# Antibody Fv design against a bacterial 2-oxoacid:acceptor oxidoreductase delta subunit

The target is the delta subunit of a bacterial 2-oxoacid:acceptor oxidoreductase (pyruvate/2-ketoisovalerate family).

Target sequence: MPRPVFNGEKCKACEMCVQACPKKILELGETFNGKGYNIVRCQDEAACIGCMMCAKMCPDSVIEIHK

Starting Fv, numbered sequentially along each chain: VH: EVQLVESGGGLVQPGGSLRLSCAASGFTFRDYWMNWVRQAPGKGLEWVGEISRGTSPYTTHYAESVKGRFTISRDDSKNSLYLQMNSLKTEDTAVYYCARLITGYRGGGGFYMYFDPWGQGTTVTVSS VL: DIVMTQTPLSLSVTPGQPASISCKSSQSLLHGNYDNFVNWVLQKPGQSPQRLIYEVSNRASGVPDRFSGSGSGTDFTLKISRVEAEDVGVYYCMQYLGPTTFGQGTKLEIK

The two are predicted to dock like this:
Amino acid sequence: MPRPVFNGEKCKACEMCVQACPKKILELGETFNGKGYNIVRCQDEAACIGCMMCAKMCPDSVIEIHK
Amino acid sequence: EVQLVESGGGLVQPGGSLRLSCAASGFTFRDYWMNWVRQAPGKGLEWVGEISRGTSPYTTHYAESVKGRFTISRDDSKNSLYLQMNSLKTEDTAVYYCARLITGYRGGGGFYMYFDPWGQGTTVTVSS
Amino acid sequence: DIVMTQTPLSLSVTPGQPASISCKSSQSLLHGNYDNFVNWVLQKPGQSPQRLIYEVSNRASGVPDRFSGSGSGTDFTLKISRVEAEDVGVYYCMQYLGPTTFGQGTKLEIK
Repeated sequence: MPRPVFNGEKCKACEMCVQACPKKILELGETFNGKGYNIVRCQDEAACIGCMMCAKMCPDSVIEIHK
Repeated sequence: EVQLVESGGGLVQPGGSLRLSCAASGFTFRDYWMNWVRQAPGKGLEWVGEISRGTSPYTTHYAESVKGRFTISRDDSKNSLYLQMNSLKTEDTAVYYCARLITGYRGGGGFYMYFDPWGQGTTVTVSS
Repeated sequence: DIVMTQTPLSLSVTPGQPASISCKSSQSLLHGNYDNFVNWVLQKPGQSPQRLIYEVSNRASGVPDRFSGSGSGTDFTLKISRVEAEDVGVYYCMQYLGPTTFGQGTKLEIK
């Protein structure tokens, strides 16, 4: 079952992945990284379909899709 | 002018190794996912693999036919993409292209991707 | 892997006549309400591949309006309303919902 995995320390809260997700399951969370940015999170892993659009749209390589 | 130029192709025996290079110019190389696609003589296109953008560590993905034998890497300081090919087989004989992945949004919340540009290709021949 | 199946594999057309190429996927490429993850690529004789149509029906820059794409789900079509000599080459559909795969290619020749 595919799921997004985040390297939160790389996240710059740009929200490109939030816009790219066709299931709209990504959002900025309330956790901050060491540079002060909110870290993206997945609000419903079961809805992930493994399309990798979030990973490909992220300019900072925050996201991997794990099977 | 946006340009990709492959090099490093040649004749190699089965079981051998070869390293291909793809030199990029005319764009900010580190901002793009990069791909390798190959074409066996007289045959169609076959995707080989991809590498993510940004900074190390990079995410890579490979076609099943090459997984475990081929490794994609990049050096953003040299604007260069690489394909390390090990344990080569005769079925790896092909022209190898590098290609830049373009991604974008369209209105209505959708998104799209395509390869542009493609390089001119470098020929790998695996033969006894 | 998602299999892309093209028909026909070869097409010989008199200049000025229409051409149609079918591409079928082994599973639906429609994602969300609108996104079909299908492109068309053209390889002219002696050249490297080039983008032709992206996301089913959008012509790449410089592609004449005689080219059109359509389809949804598993069935996609590329049409050329009036074939010209410069259109010769091999046409590939491809999908990017999963790991990228291409159709077998359709060779277009002039009669």

All structures and outcomes here are computed predictions, and none has been confirmed by experiment.

## 1. Heavy T55I + G110D

Heavy T55 in CDR-H2 grazes target K10, while heavy G110 in CDR-H3 has no lasting contact. For this variant, we'd expect binding about on par with the starting design's. Neither new side chain engages the target, which probably explains the lack of effect, although heavy Y105 gains a hydrogen bond to target Q19. The start remains the working design.

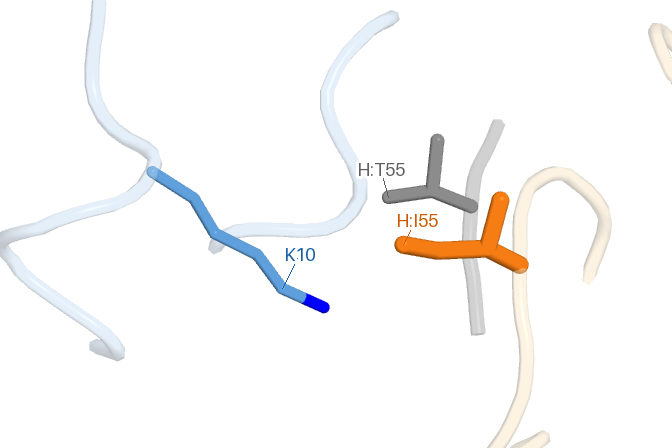
Heavy T55I near target K10, with the old side chain gray, the new one orange and target residues blue. In every panel, a dashed line is a polar contact in that particular model; a bond that most other predictions lack is treated as absent in the text.

## 2. Heavy S52T + R53P + M113Y, light L97F

Heavy R53 hydrogen-bonds to the backbone of target K56, M57 and C58, and heavy M113 rests against target M53 and K56. Heavy S52 and light L97 make only glancing contact. The predicted verdict is greatly reduced binding. The complex cannot be modelled reliably. Proline cannot supply arginine's hydrogen bonds, but the other mutations may contribute too.

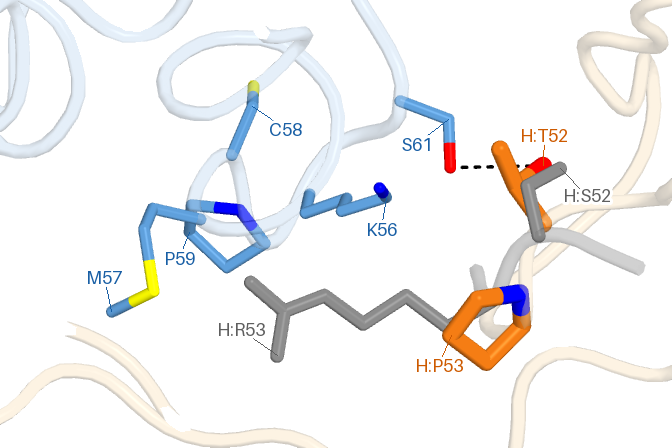
Heavy R53P + S52T with target K56, M57, C58, P59 and S61.

## 3. Heavy M113D

Heavy M113 in CDR-H3 lies against M53 and K56 on a target helix. Summary for M113D: a large predicted setback. No dependable binding arrangement emerges. A short, charged side chain probably suits this methionine-rich surface poorly, even with a lysine nearby.

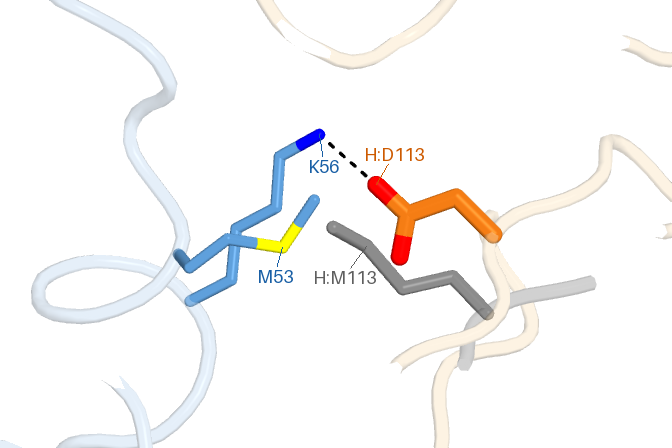
Heavy M113D with target M53 and K56.

## 4. Heavy S52L + R53L + P57Y, light L97E

Heavy R53 bonds to the target backbone, while heavy S52 and P57 brush target S61 and K10, respectively. Light L97 skims target G50 and C51. Status of this variant: predicted affinity sharply diminished versus the working design. Its placement is uncertain. Losing arginine's hydrogen bonds is again a plausible cause, though not an isolated one.

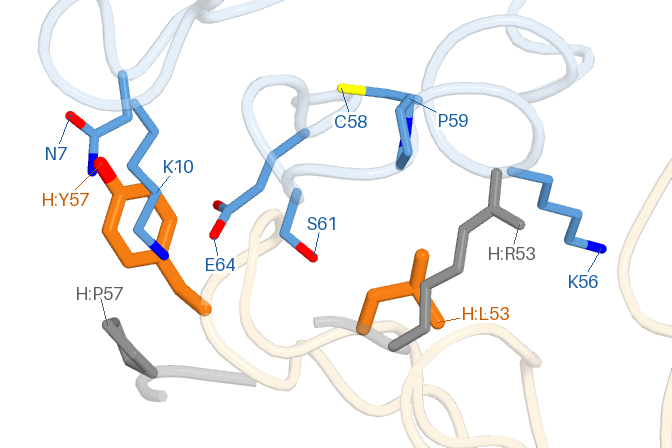
Heavy R53L + P57Y, laid onto the earlier design's pose, near target K10, K56, C58 and E64.

## 5. Heavy Y105R

Heavy Y105 in CDR-H3 sits against target M16, Q19 and M57. Built from the working design, the Y105R variant is predicted to be the stronger binder. Arginine keeps the contact with target M16 and hydrogen-bonds to Q19. Its long aliphatic stem and polar tip seem to suit this mixed surface. Y105R enters the working design.

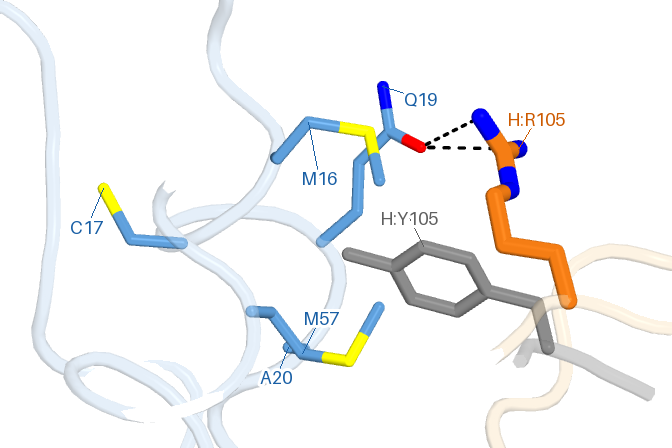
Heavy Y105R with target M16, Q19 and M57.

## 6. Heavy G104L + F111E, light G32A + L97Y

Heavy F111 covers target M16, Q19, A20 and M57, and heavy G104 grazes that same M57. Light L97 meets target I49, while light G32 has no regular partner. In the prediction, this set appears highly detrimental to binding. The Fv finds no well-defined position. Placing a charge on the largely nonpolar patch under heavy F111 is one likely contributor.

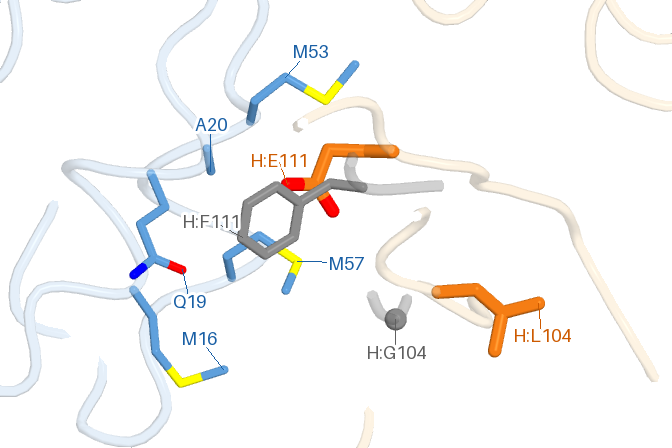
Heavy F111E + G104L with target M16, Q19, A20 and M57.

## 7. Heavy W33E + G104R + R105Y, light H31N

Heavy W33 in CDR-H1 leans on target A55 and K56, heavy G104 skims target M57, and heavy R105 engages target M16 and Q19. Light H31 contacts target P22. For this variant, we'd expect weaker binding than the working design's. Its contacts cannot be assigned with confidence. Undoing Y105R probably costs something, as may removing the tryptophan ring.

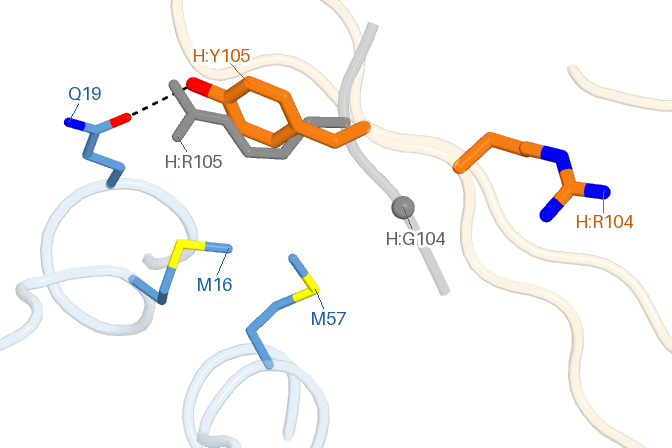
Heavy R105Y + G104R with target M16, Q19 and M57.

## 8. Heavy P57Y + Y112F

Neither heavy P57 in CDR-H2 nor heavy Y112 in CDR-H3 consistently touches the target in the working design. The computed verdict on P57Y + Y112F is reduced binding. The modelled complex is unreliable, and the contacts offer no explanation.

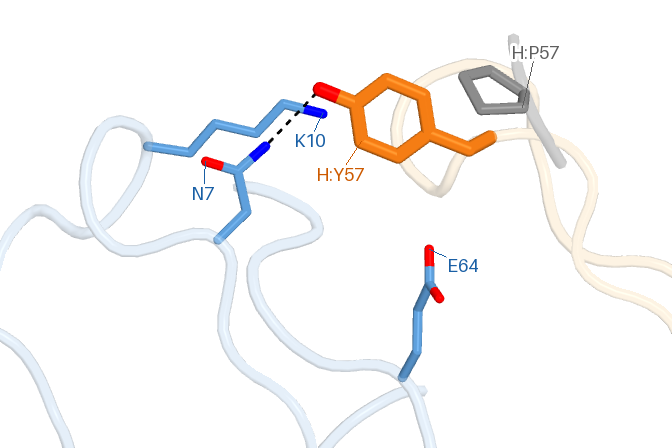
Heavy P57Y with target N7, K10 and E64.

## 9. Heavy P57Y

Heavy P57, which lacks a stable target partner, now changes alone. Summary for P57Y: a predicted setback. Again no clear binding mode emerges, so this mutation is unfavorable here even without Y112F. Proline may help shape CDR-H2 in this sequence context.

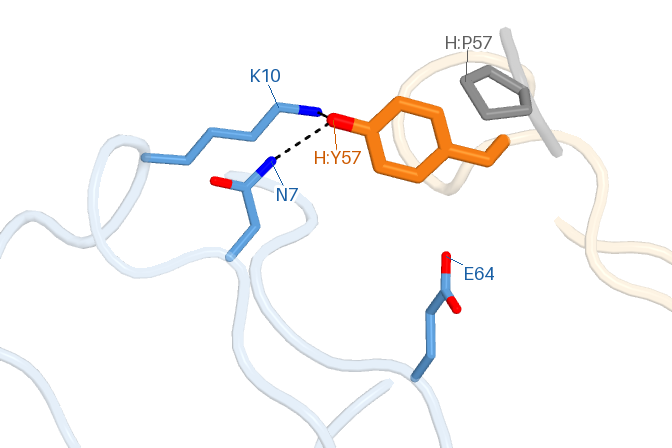
The single mutation heavy P57Y near target N7, K10 and E64.

## 10. Light L97E

Light L97 in CDR-L3 rests on target I49. Status of L97E: predicted affinity roughly retained from the working design. Glutamate only brushes target P22, C51 and M53, suggesting that the leucine contact contributes little. The mutation is not carried forward.

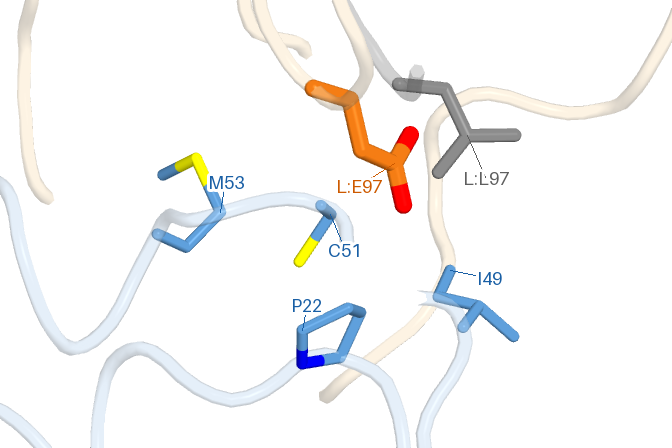
Light L97E with target P22, I49, C51 and M53.

## 11. Heavy R53F + R105S + F111Y, light L97D

Heavy R53 bonds to the backbone of target K56 and C58, heavy R105 and F111 share the patch around target M16 and Q19, and light L97 touches target I49. Built from the working design, this variant is modelled as the weaker binder.

Heavy F53 lies against target P59 and bonds through its backbone to target S61. Heavy Y111 still covers much of its patch, but heavy S105 disengages and light D97 makes only faint contact. Losing the arginines' hydrogen bonds is a likely cause.

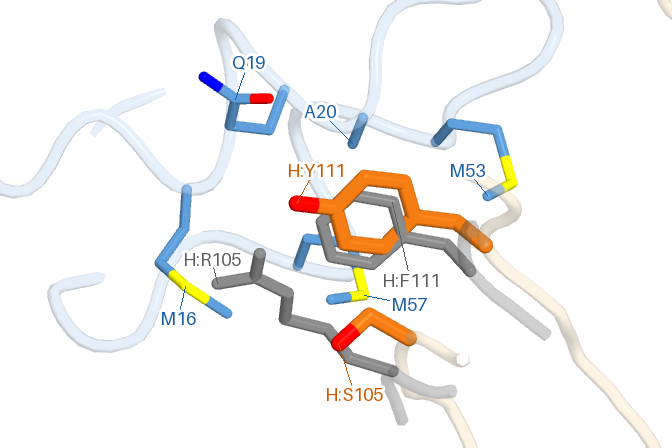
Heavy F111Y + R105S with target M16, Q19, A20, M53 and M57.

## 12. Heavy P57Y + Y58M + Y112F, light Y96M

None of these residues, spread over CDR-H2, CDR-H3 and CDR-L3, holds a persistent target contact. Together, the mutations appear highly beneficial to predicted binding. Heavy Y57 now lies along the target strand at E64, I65 and H66, hydrogen-bonding to the backbone of target K67 and, through its own backbone, to target E64. Heavy R53 adds bonds to target A55 and S61.

P57Y is unfavorable alone or with Y112F, so the difference lies with heavy Y58M, light Y96M or both. Neither methionine makes substantial contact, so they may act indirectly by letting CDR-H2 reach the strand. All four mutations join the working design.

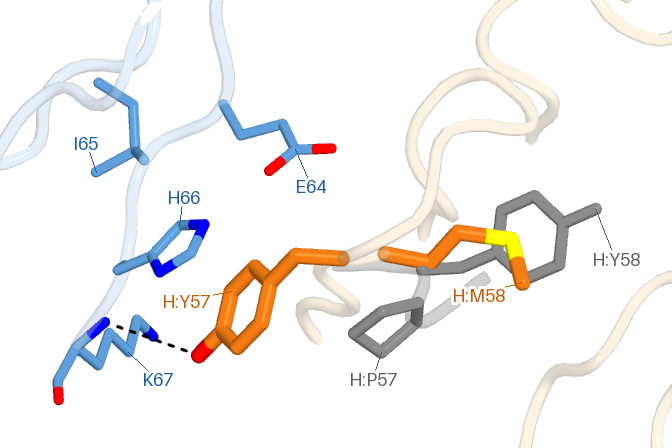
Heavy P57Y + Y58M with target E64, I65, H66 and K67, the old binder laid onto the new pose.

## 13. Heavy D31E + F111I

Heavy D31 in CDR-H1 grazes target S61, and heavy F111 covers target M16, Q19, A20 and M57. For D31E + F111I, we'd expect stronger binding than the working design's. Heavy E31 has no lasting contact, while heavy I111 retains target Q19, A20 and M57. New hydrogen bonds link heavy R105 to the target C14 backbone, and the heavy G109 backbone to target Q19. A smaller hydrophobic residue may let CDR-H3 settle closer, though neither mutation is tested alone. Both are kept.

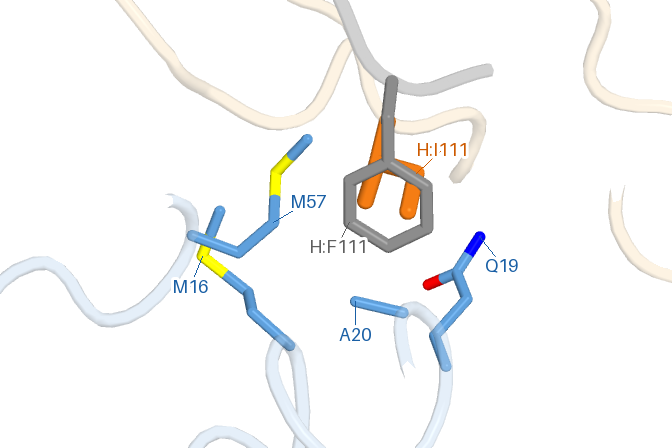
Heavy F111I with target M16, Q19, A20 and M57.

## 14. Heavy W33P + R105S

Heavy W33 contacts target M52 and K56, while heavy R105 touches target M16 and bonds to the C14 backbone. The predicted verdict on W33P + R105S is greatly reduced binding. Proline keeps only target K56, and serine only target M16. The lost ring packing and the lost hydrogen bond may both matter.

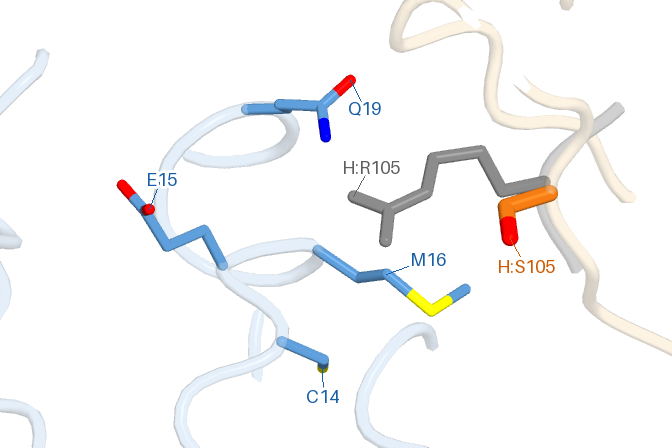
Heavy R105S with target C14, E15, M16 and Q19.

## 15. Heavy R53W + Y57F + G110S, light F37L

Heavy R53 bonds to target A55, K56, C58 and S61, and heavy Y57 spans target E64 to K67. Heavy G110 brushes target Q19, and light F37 rests on target M53 and M57. Summary for this variant: a large predicted setback.

Heavy W53 and F57 still touch the target but form no hydrogen bonds to it. Heavy S110 disengages, and light L37 keeps only target M53. Nonpolar packing apparently cannot replace the bonds from the guanidinium and hydroxyl groups, though the individual effects are unresolved.

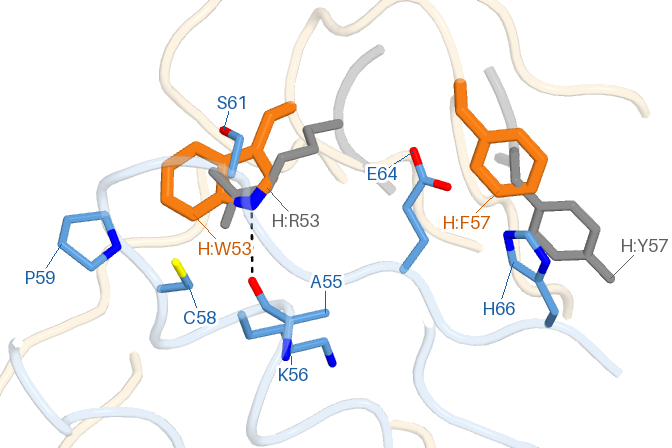
Heavy R53W + Y57F with target A55, K56, C58, S61, E64 and H66.

## 16. Heavy T55H + T59M + G110Y, light M96V

Heavy T55 now hydrogen-bonds to target E64. Heavy T59 skims target M52 and I65, heavy G110 target Q19, and light M96 target M53. Status of this variant: computed affinity greatly diminished versus the working design.

Heavy M59 gains packing against target M52, A55, E64 and I65, while heavy Y110 and light V96 add no firm contact. Heavy H55 loses target E64, and heavy R53 and T103 also lose hydrogen bonds. Extra bulk in CDR-H2 may disturb this polar network.

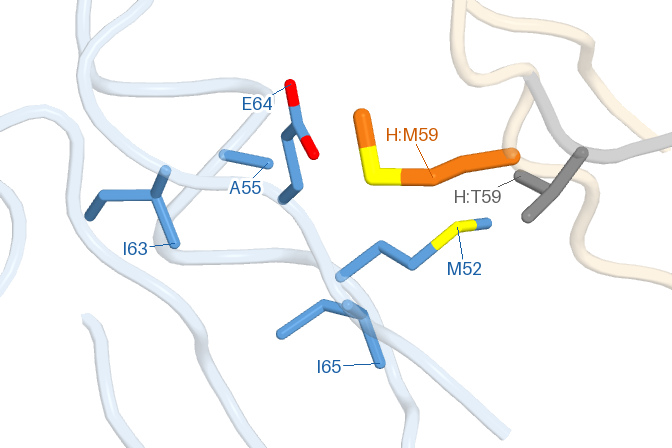
Heavy T59M with target M52, A55, E64 and I65.

## 17. Heavy I111L, light G32S + Y34G + D35N

Heavy I111 sits on target Q19, A20 and M57. In CDR-L1, light D35 hydrogen-bonds to target Q19, while light G32 and Y34 lack regular partners. Built from the working design, this variant is predicted to be the stronger binder.

Heavy L111 also reaches target M16, and light S32 grazes target K24. Light N35 gives up the bond to target Q19, but light N33 gains one to that residue's backbone. Better hydrophobic fit, a rearranged CDR-L1 or both could be responsible. All four mutations are kept.

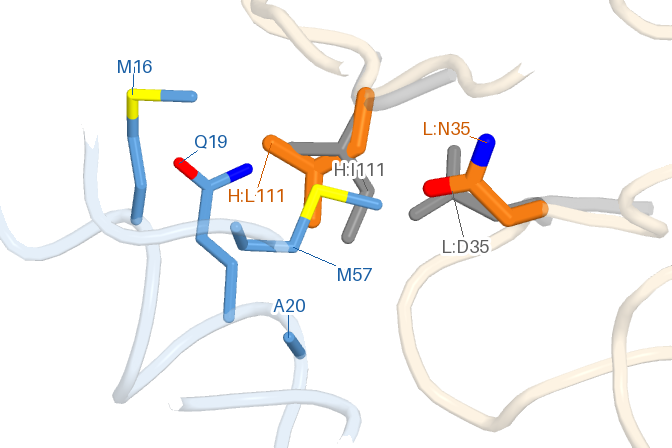
Heavy I111L and light D35N with target M16, Q19, A20 and M57.

## Final design

Variant 17 is the best overall, with far stronger predicted binding than the start and a confidently modelled interface. It carries heavy D31E + P57Y + Y58M + Y105R + F111L + Y112F and light G32S + Y34G + D35N + Y96M.

Final sequence: VH: EVQLVESGGGLVQPGGSLRLSCAASGFTFREYWMNWVRQAPGKGLEWVGEISRGTSYMTTHYAESVKGRFTISRDDSKNSLYLQMNSLKTEDTAVYYCARLITGRRGGGGLFMYFDPWGQGTTVTVSS VL: DIVMTQTPLSLSVTPGQPASISCKSSQSLLHSNGNNFVNWVLQKPGQSPQRLIYEVSNRASGVPDRFSGSGSGTDFTLKISRVEAEDVGVYYCMQMLGPTTFGQGTKLEIK

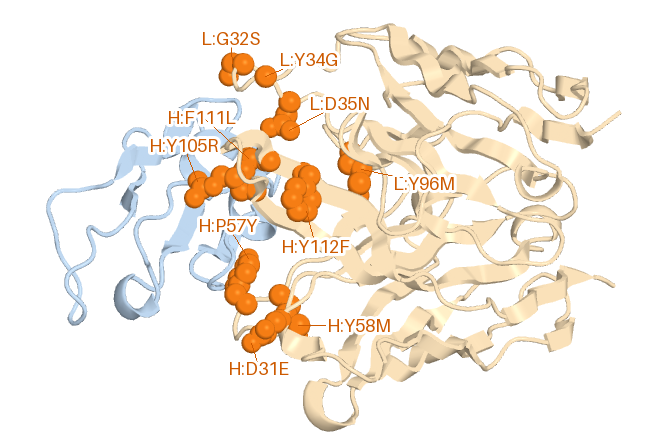
The final complex, with the target pale blue, the binder pale orange and side chains that differ from the start as orange spheres.

## What this target wants

The predictions favor hydrophobic cover over the target's methionines: heavy W33 on target M52, heavy M113 and light F37 on target M53 and M57, and a medium-sized aliphatic residue at heavy 111 near target M16.

Around that core, they favor polar contacts, often to the target backbone. Arginine suits heavy 53 and 105, heavy T55 bonds to target E64, and heavy E50, never varied, forms a salt bridge with target K56. Tyrosine at heavy 57 engages the terminal strand, but is favored only with the accompanying mutations of variant 12.

The predictions argue against aspartate at heavy 113. On the less direct evidence of combined mutations, they also disfavor acidic residues at heavy 33 or 111, replacing either arginine, and added bulk in CDR-H2 that trades hydrogen bonds for packing.